Mutating a minibinder against nucleoside diphosphate kinase

The target is nucleoside diphosphate kinase: MENTFLMVKPDGVQRQLIGEILQRFERKGFQLAGAKLMQISQELAEEHYGEHKGKSFYNELVEFITSGPVFAMVWQGENVIETSRQMMGKTNPKEALPGTIRGDYGVIVGKNIIHGSDSPEAAEREIGLFFKQEELVGYEKLMNSCIY

The starting design is a 63-residue minibinder: EAYSDDELEGIYEILERYAEQEGEVDEEELEEVLEELARQSSMSLATLRREYREALRRARRRR

Co-folded model of the target and the binder:
């Protein structure tokens, strides 16, 4: 089973979309392994976006993600990284299909609601940045035989 | 996507900021910023100008 990091960004939290987003991933059959409402510190934001240091847009990324609370999550499931990104929709909501989070609720790129890890390496890195081991919960999902 | 969410998200935040600062920023400076953003991304200068105009319309409606 693969893990991914998903995060409802400050705009998504303000728009009260946490419950809607949780429901979509639960109904898809993924297992929630961690979740918390948090304020990202300046230091954490700088580490998260560290690969973009020196780029003209770096400061804007840091400022936005620290502008309000986020809802951070870890989800587990088969092919969850690619599948969750398909469920999110394209980065630009104008191009996101109906039925995706961004297609249903997003309007502009800068307010596109949700972040999701784009590779297994990114998922491992981002889970480690945002969650302590004790904040992750492992359990047997008894309904897996109804899904797989 | 071939281009990261981070790049697009950051670029559009810059466009929104410049749109909010209409009249405070030299037009030549704005054009240099758009040209640099085009070099840092797959977005064409024409696309960036169009997106800036949309951001500007949104900012004007808020005034």
């Amino acid at each position: 089973m693969e893990n991914t990091f998903l995060m409802v960004k400050p705009d998504g939290v303000q728009r009260q979309l946490i419950g809607e987003i949780l429901q979509r991933f639960e109904r898809k059959g993924f297992q929630l392994a961690g979740a918390k409402l948090m304020q990202i510190s300046q230091e954490l934001a700088e580490e998260h976006y560290g690969e973009h240091k020196g780029k003209s847009f770096y400061n804007e990324l840091v400022e936005f993600i620290t502008s309000g609370p986020v809802f951070a999550m870890v989800w587990q499931g088969e092919n969850v990284i690619e599948t969750s990104r398909q469920m999110m929709g394209k980065t630009n909501p104008k191009e996101a299909l109906p039925g995706t989070i961004r297609g249903d609720y997003g309007v502009i790129v800068g307010k596109n609601i949700i972040h999701g890890s784009d590779s297994p390496e990114a998922a491992e890195r981002e889970i480690g940045l945002f969650f302590k081991q004790e904040e992750l919960v492992g359990y047997e999902k008894l309904m897996n035989s109804c899904i797989y | 996507e071939a281009y990261s969410d981070d790049e697009l998200e950051g670029i559009y935040e810059i466009l929104e900021r410049y749109a909010e600062q209409e009249g405070e920023v030299d037009e030549e400076e704005l054009e240099e910023v758009l040209e640099e953003l085009a070099r840092q991304s797959s977005m064409s200068l024409a696309t960036l100008r169009r997106e800036y105009r949309e951001a500007l319309r949104r900012a004007r409606r808020r005034r």

All structures and binding effects described here are predicted by computation, and none has been measured in a laboratory.

What does Q40Y, in the binder's second helix, do to the starting design? It is predicted to impair binding. The glutamine rests against target S56 and hydrogen bonds to it, whereas the tyrosine cannot be placed with any certainty. Losing that polar contact is a plausible cause, and the starting design remains the parent sequence, the one on which each new mutant is built.

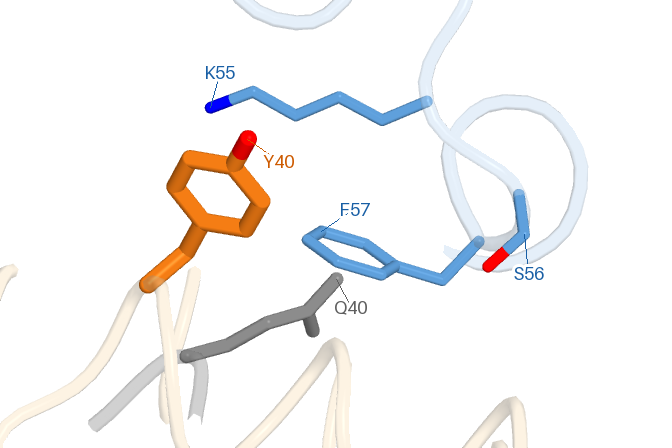
Q40Y beside target K55, S56 and F57, with the old side chain in gray, the new one in orange and target residues in blue. Each close-up shows one of several predicted models, with close polar atoms joined by dashes; the discussion ignores those that don't recur across predictions.

Does R17N, in the first helix, make a difference? The mutation is predicted to be tolerated, with no clear gain, and is not kept. Arginine and asparagine both only graze target E60, so there seems little to lose here. A salt bridge from binder D5 to target R102 disappears without evident cost.

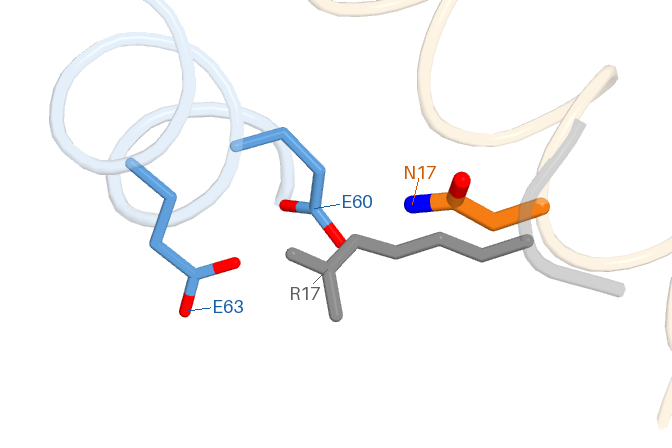
R17N with target E60 and E63.

How does E9Q, also in the first helix, fare? Predicted binding is essentially unchanged, and the parent sequence stays. The glutamate forms salt bridges with target K9 and R102 and a hydrogen bond to N112. The neutral glutamine instead hydrogen bonds to target K9 and the G110 backbone, and lies against L61, F64 and G110. This looks like an even trade of charge pairing for a closer fit.

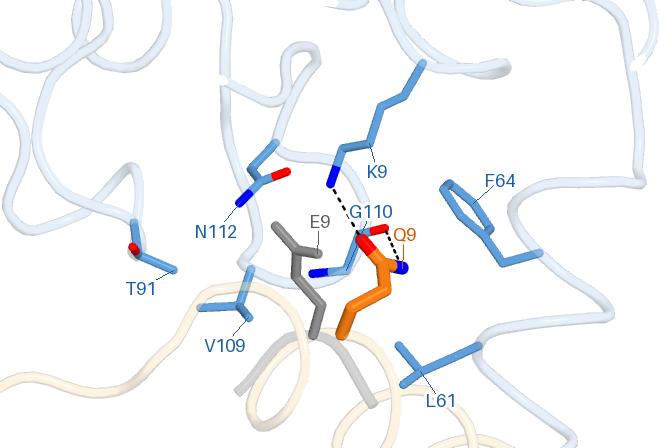
E9Q among target K9, L61, F64, G110 and N112.

What about E13L, one turn further along the helix? This mutation is predicted to be advantageous. The glutamate pairs with target K111 but also presses against E60, another acid. Leucine gives up the salt bridge and nestles among target E60, L61, F64 and G110. Covering a hydrophobic patch and removing a charge beside E60 probably outweigh the loss, even though binder D5 also lets go of target R102. E13L joins the parent sequence.

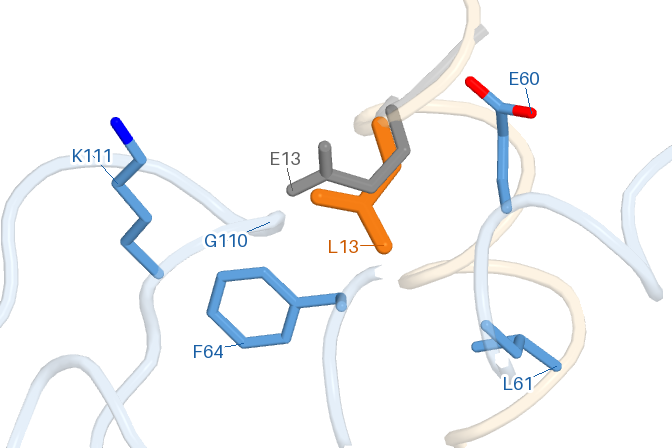
E13L with target E60, L61, F64, G110 and K111.

What happens when E9Q and Q40E are made together? The pair is predicted to improve binding. Binder Q9 again exchanges its predecessor's salt bridges for hydrogen bonds to target K9 and the G110 backbone, plus contact with L61 and F64. Binder E40 keeps the hydrogen bond to target S56, also engages its backbone, and leans on K55 and S56. The bridge from binder D5 to target R102 returns. Neither mutation is tested alone on this parent sequence, so the credit belongs to the pair, and both are carried forward.

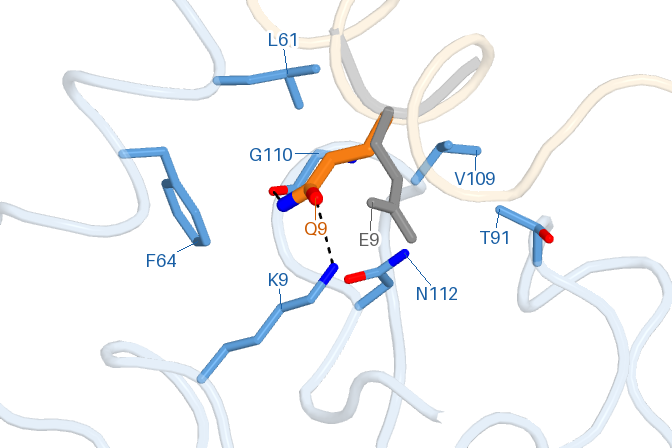
E9Q near target K9, L61, F64, T91 and G110.

Does R61A, near the end of the third helix, matter? It is predicted to be neutral and is not adopted. Neither arginine nor alanine makes lasting contact with the target, which probably explains why removing so large a side chain changes so little.

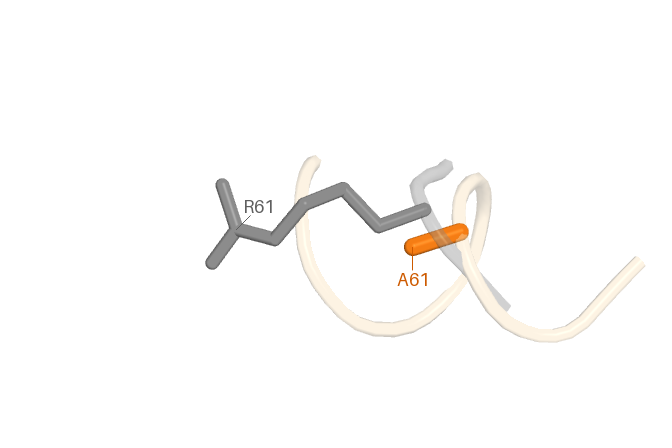
R61A, with no target residue close enough to be drawn.

How does the first helix take R17H? The mutation is predicted to be tolerated, without improving on the parent sequence, so R17 stays. In this background the arginine forms a salt bridge with target E60, which histidine hardly reaches. Either that bridge is worth little, or a gained contact between binder L13 and target L61 makes up for it.

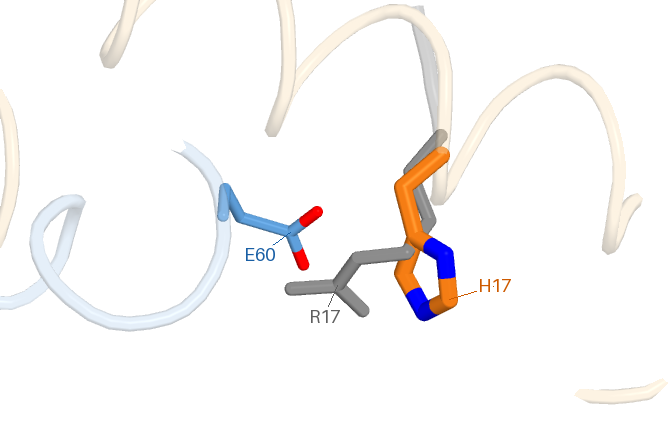
R17H next to target E60.

What comes of combining Q9N and E40N? This mutant is predicted to be severely damaging and is dropped. Both side chains become shorter by a carbon. Binder N9 finds hydrogen bonds to target N112 and the backbone of V109 and G110, but loses K9 and F64. Binder N40 no longer holds target K55 or S56. The blame cannot be divided between the two, but new hydrogen bonds evidently need not compensate for those they replace.

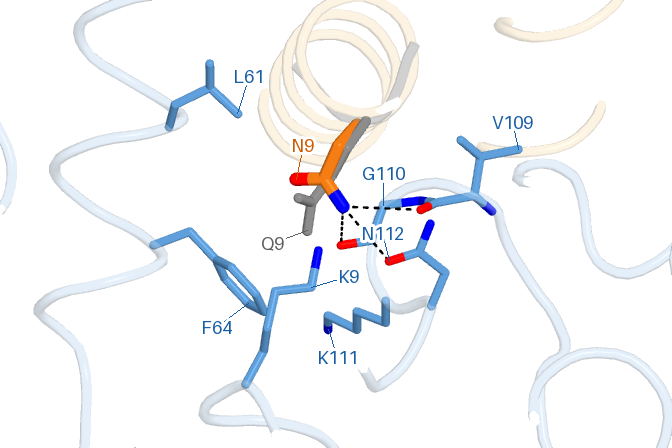
Q9N among target K9, F64, V109, G110 and N112.

And E40D on its own? It is predicted to leave binding about where it was, and the parent sequence keeps E40. Aspartate preserves the hydrogen bonds to target S56 and its backbone, and still touches K55. A short side chain can therefore serve here, perhaps because a carboxylate is a good hydrogen bond acceptor and suits the neighboring lysine.

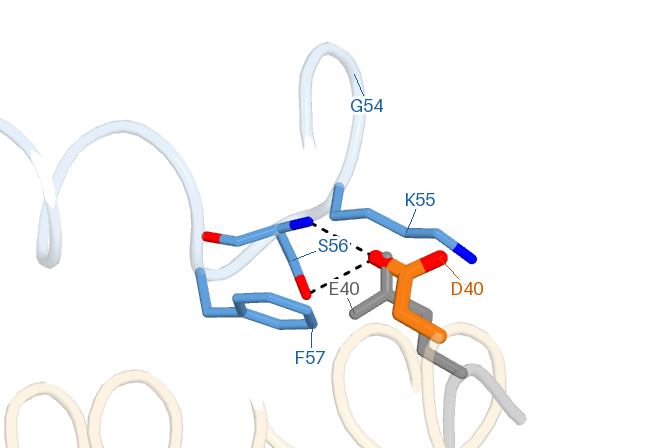
E40D beside target G54, K55, S56 and F57.

What is the effect of D6W, early in the first helix? Binding is predicted to be impaired, so D6 stays. The aspartate sits against target Y49 and H52 and hydrogen bonds to H52, despite the like charge of nearby E51. Tryptophan touches target H48, Y49 and H115 but loses H52. The small polar residue's specific bond appears to be worth more than the surface a large ring can cover.

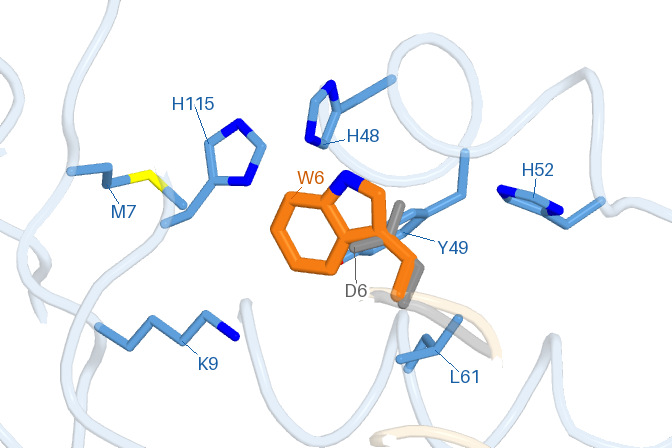
D6W with target H48, Y49, H52 and H115.

How does I11P, in the middle of that helix, turn out? It is predicted to be damaging and is discarded. Proline actually makes fuller contact with target F57 than isoleucine does, but it lacks the backbone NH that a helix relies on. Nearby contacts shift: binder E7 gains target H52 and a salt bridge to K55, while binder Q9 loses target L61 and F64. A distorted or repositioned helix is a likely explanation.

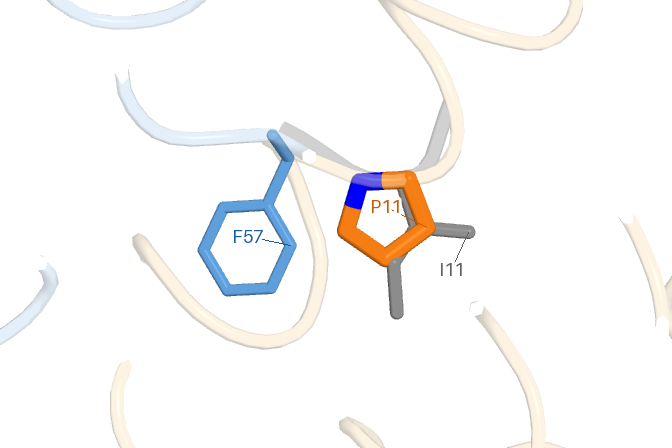
I11P next to target F57.

What does D5I do near the start of the same helix? The mutation is predicted to impair binding and is not kept. Isoleucine still touches target T91, but it cannot reproduce the aspartate's hydrogen bond to T91 or its salt bridge to R102. Since other mutants lose that bridge without apparent harm, the hydrogen bond, or simply having a polar group in this polar spot, may matter more.

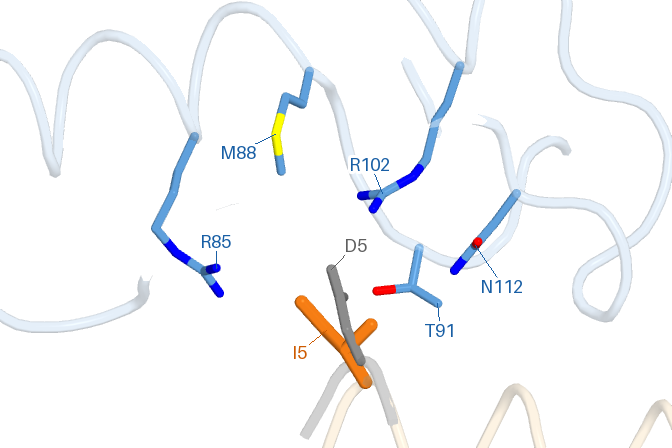
D5I among target R85, M88, T91, R102 and N112.

Does L30V, in the second helix, change anything? It is predicted to be tolerated but brings no advantage, and the parent sequence stands. Neither residue has a persistent contact with the target, and the binder seems to accommodate the smaller side chain.

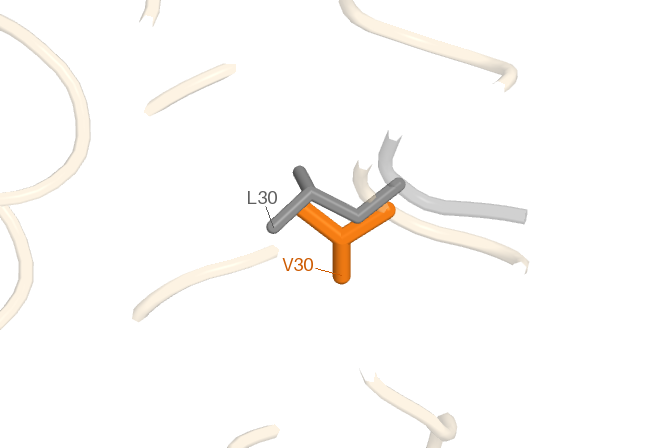
L30V, with no target residue near enough to appear.

What if Q9E is paired with E40N? The combination is predicted to be damaging, and neither mutation is retained. Binder E9 recovers its salt bridges to target K9 and R102 and its hydrogen bond to N112, while leaving L61, F64 and G110. Binder N40 again fails to hold target K55 and S56. Because glutamate and glutamine were about equal at position 9 in the starting design, suspicion falls on E40N, though this mutant does not isolate it.

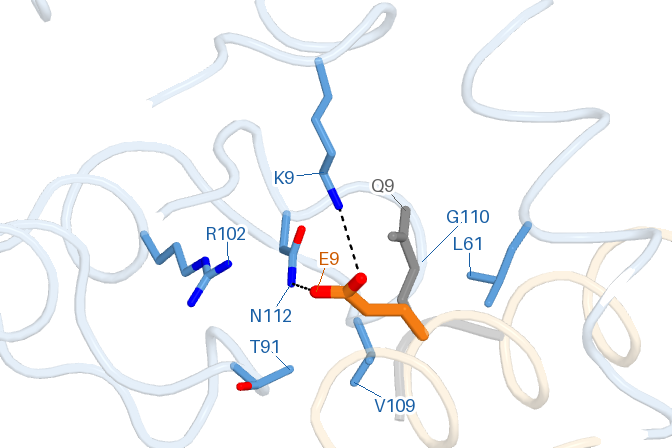
Q9E with target K9, T91, R102, G110 and N112.

How does Y12N, in the first helix, fare alongside E40N? Together they are predicted to impair binding and are set aside. Binder Y12 rests on target V109, and asparagine keeps that contact while adding a hydrogen bond to the G110 backbone. Binder N40 merely brushes target K55, S56 and F57, with its hydrogen bonds gone. Every mutant containing E40N does worse, which points to the lost grip on S56, but removing the tyrosine ring may also cost something.

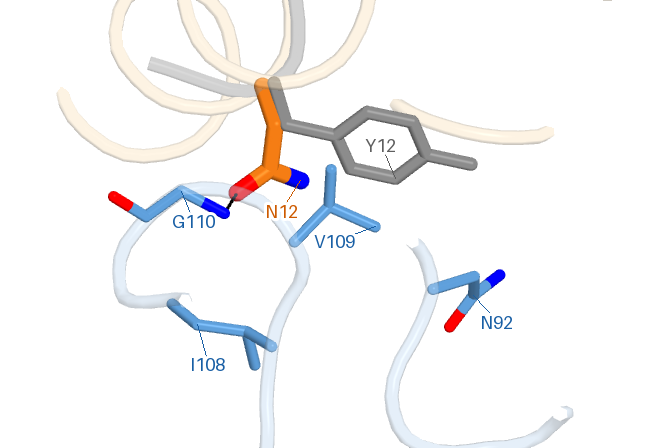
Y12N near target N92, I108, V109 and G110.

What about E16Y in the first helix together with E40Q? This pair is predicted to be tolerated, with no net benefit, so the parent sequence is unchanged. Binder E16 scarcely reaches target I108, whereas tyrosine lies against I108 and G110 and hydrogen bonds to the backbone of V109 and G110. Binder Q40 keeps the bonds to target S56 but loses contact with K55. The effects may cancel, or both may be small.

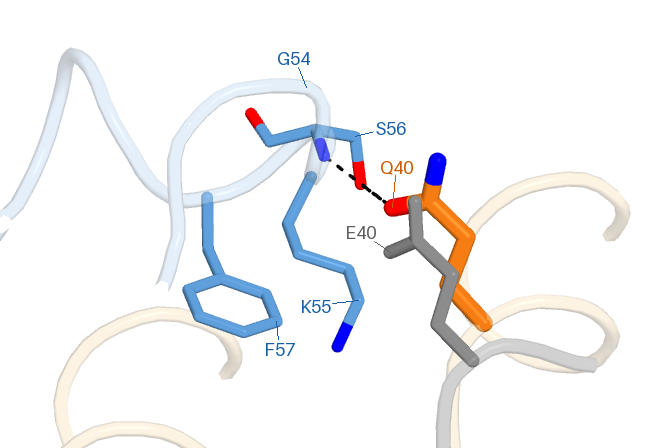
E40Q beside target G54, K55, S56 and F57.

What follows from L13V in the first helix and E36Q in the second? The mutant is predicted to be damaging and goes no further. Valine still touches target E60 and G110 but falls short of F64, which leucine reaches. Binder position 36 only skims target S56 with either side chain. The lost hydrophobic contact is the likelier cause, although the two mutations are not tested separately.

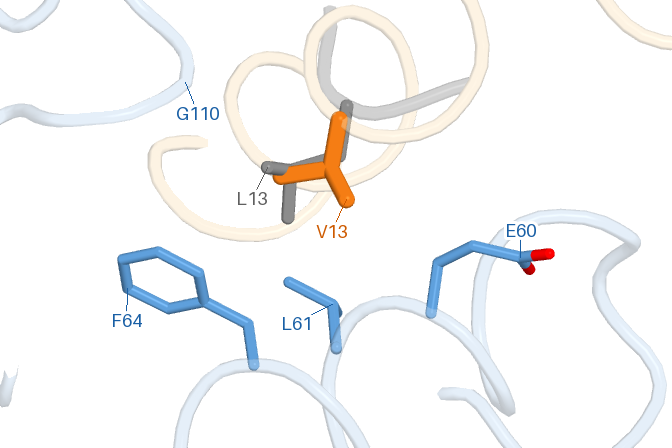
L13V with target E60, L61, F64 and G110.

What does I14R do in the first helix? It is predicted to improve binding. Isoleucine lies against target F57 and E60. Arginine keeps both contacts, adds a salt bridge to E60, and reaches S56 to hydrogen bond with its backbone. It probably suits this spot because its long hydrocarbon stem can stand in for isoleucine while its charged tip finds polar partners. Binder I11 and L13 also settle against target F57 and L61, respectively, and I14R is kept.

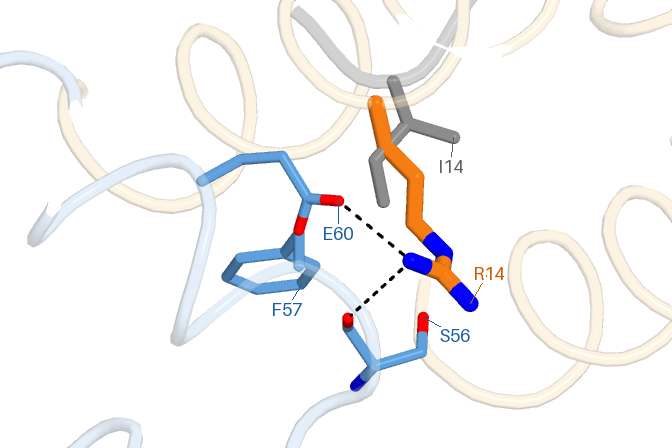
I14R with target S56, F57 and E60.

The best design overall carries E9Q, E13L, I14R and Q40E. It is predicted to bind far better than the starting design, and its interface is modelled with confidence.

Its sequence is: EAYSDDELQGIYLRLERYAEQEGEVDEEELEEVLEELARESSMSLATLRREYREALRRARRRR

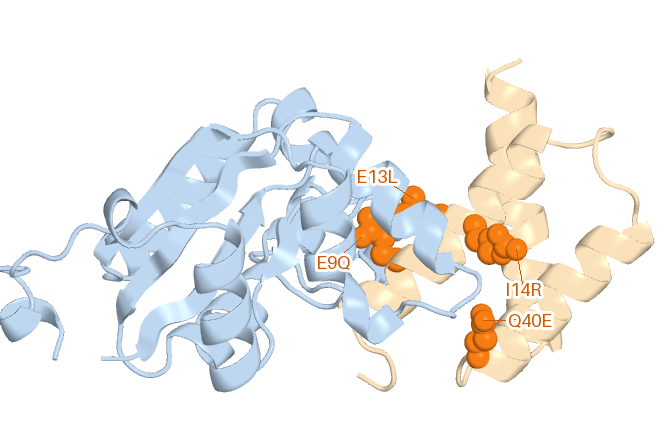
The final complex, with the target in pale blue, the binder in pale orange and the side chains that differ from the start as orange spheres.

The predictions favor a binder whose first helix carries most of the interface. Near its start they favor small acidic residues, with D5 facing target T91 and R102, and D6 facing target Y49 and H52. At binder position 9, glutamine links target K9 and G110 to the hydrophobic patch at L61 and F64, although glutamate does about as well in the starting design. Position 13 is best served by a hydrophobic side chain long enough to reach target F64, such as leucine, and position 14 by an arginine that lies along target F57 and pairs with E60. On the second helix, position 40 calls for a side chain that hydrogen bonds to target S56, as glutamate, aspartate and glutamine all can. Binder positions 17, 30 and 61 accept the substitutions tried.

The predictions argue against bulky hydrophobic residues in place of D5 or D6, proline within the first helix, and tyrosine at position 40. Asparagine at 9 or 40 and valine at 13 also look best avoided, though the evidence against them comes only from double mutants.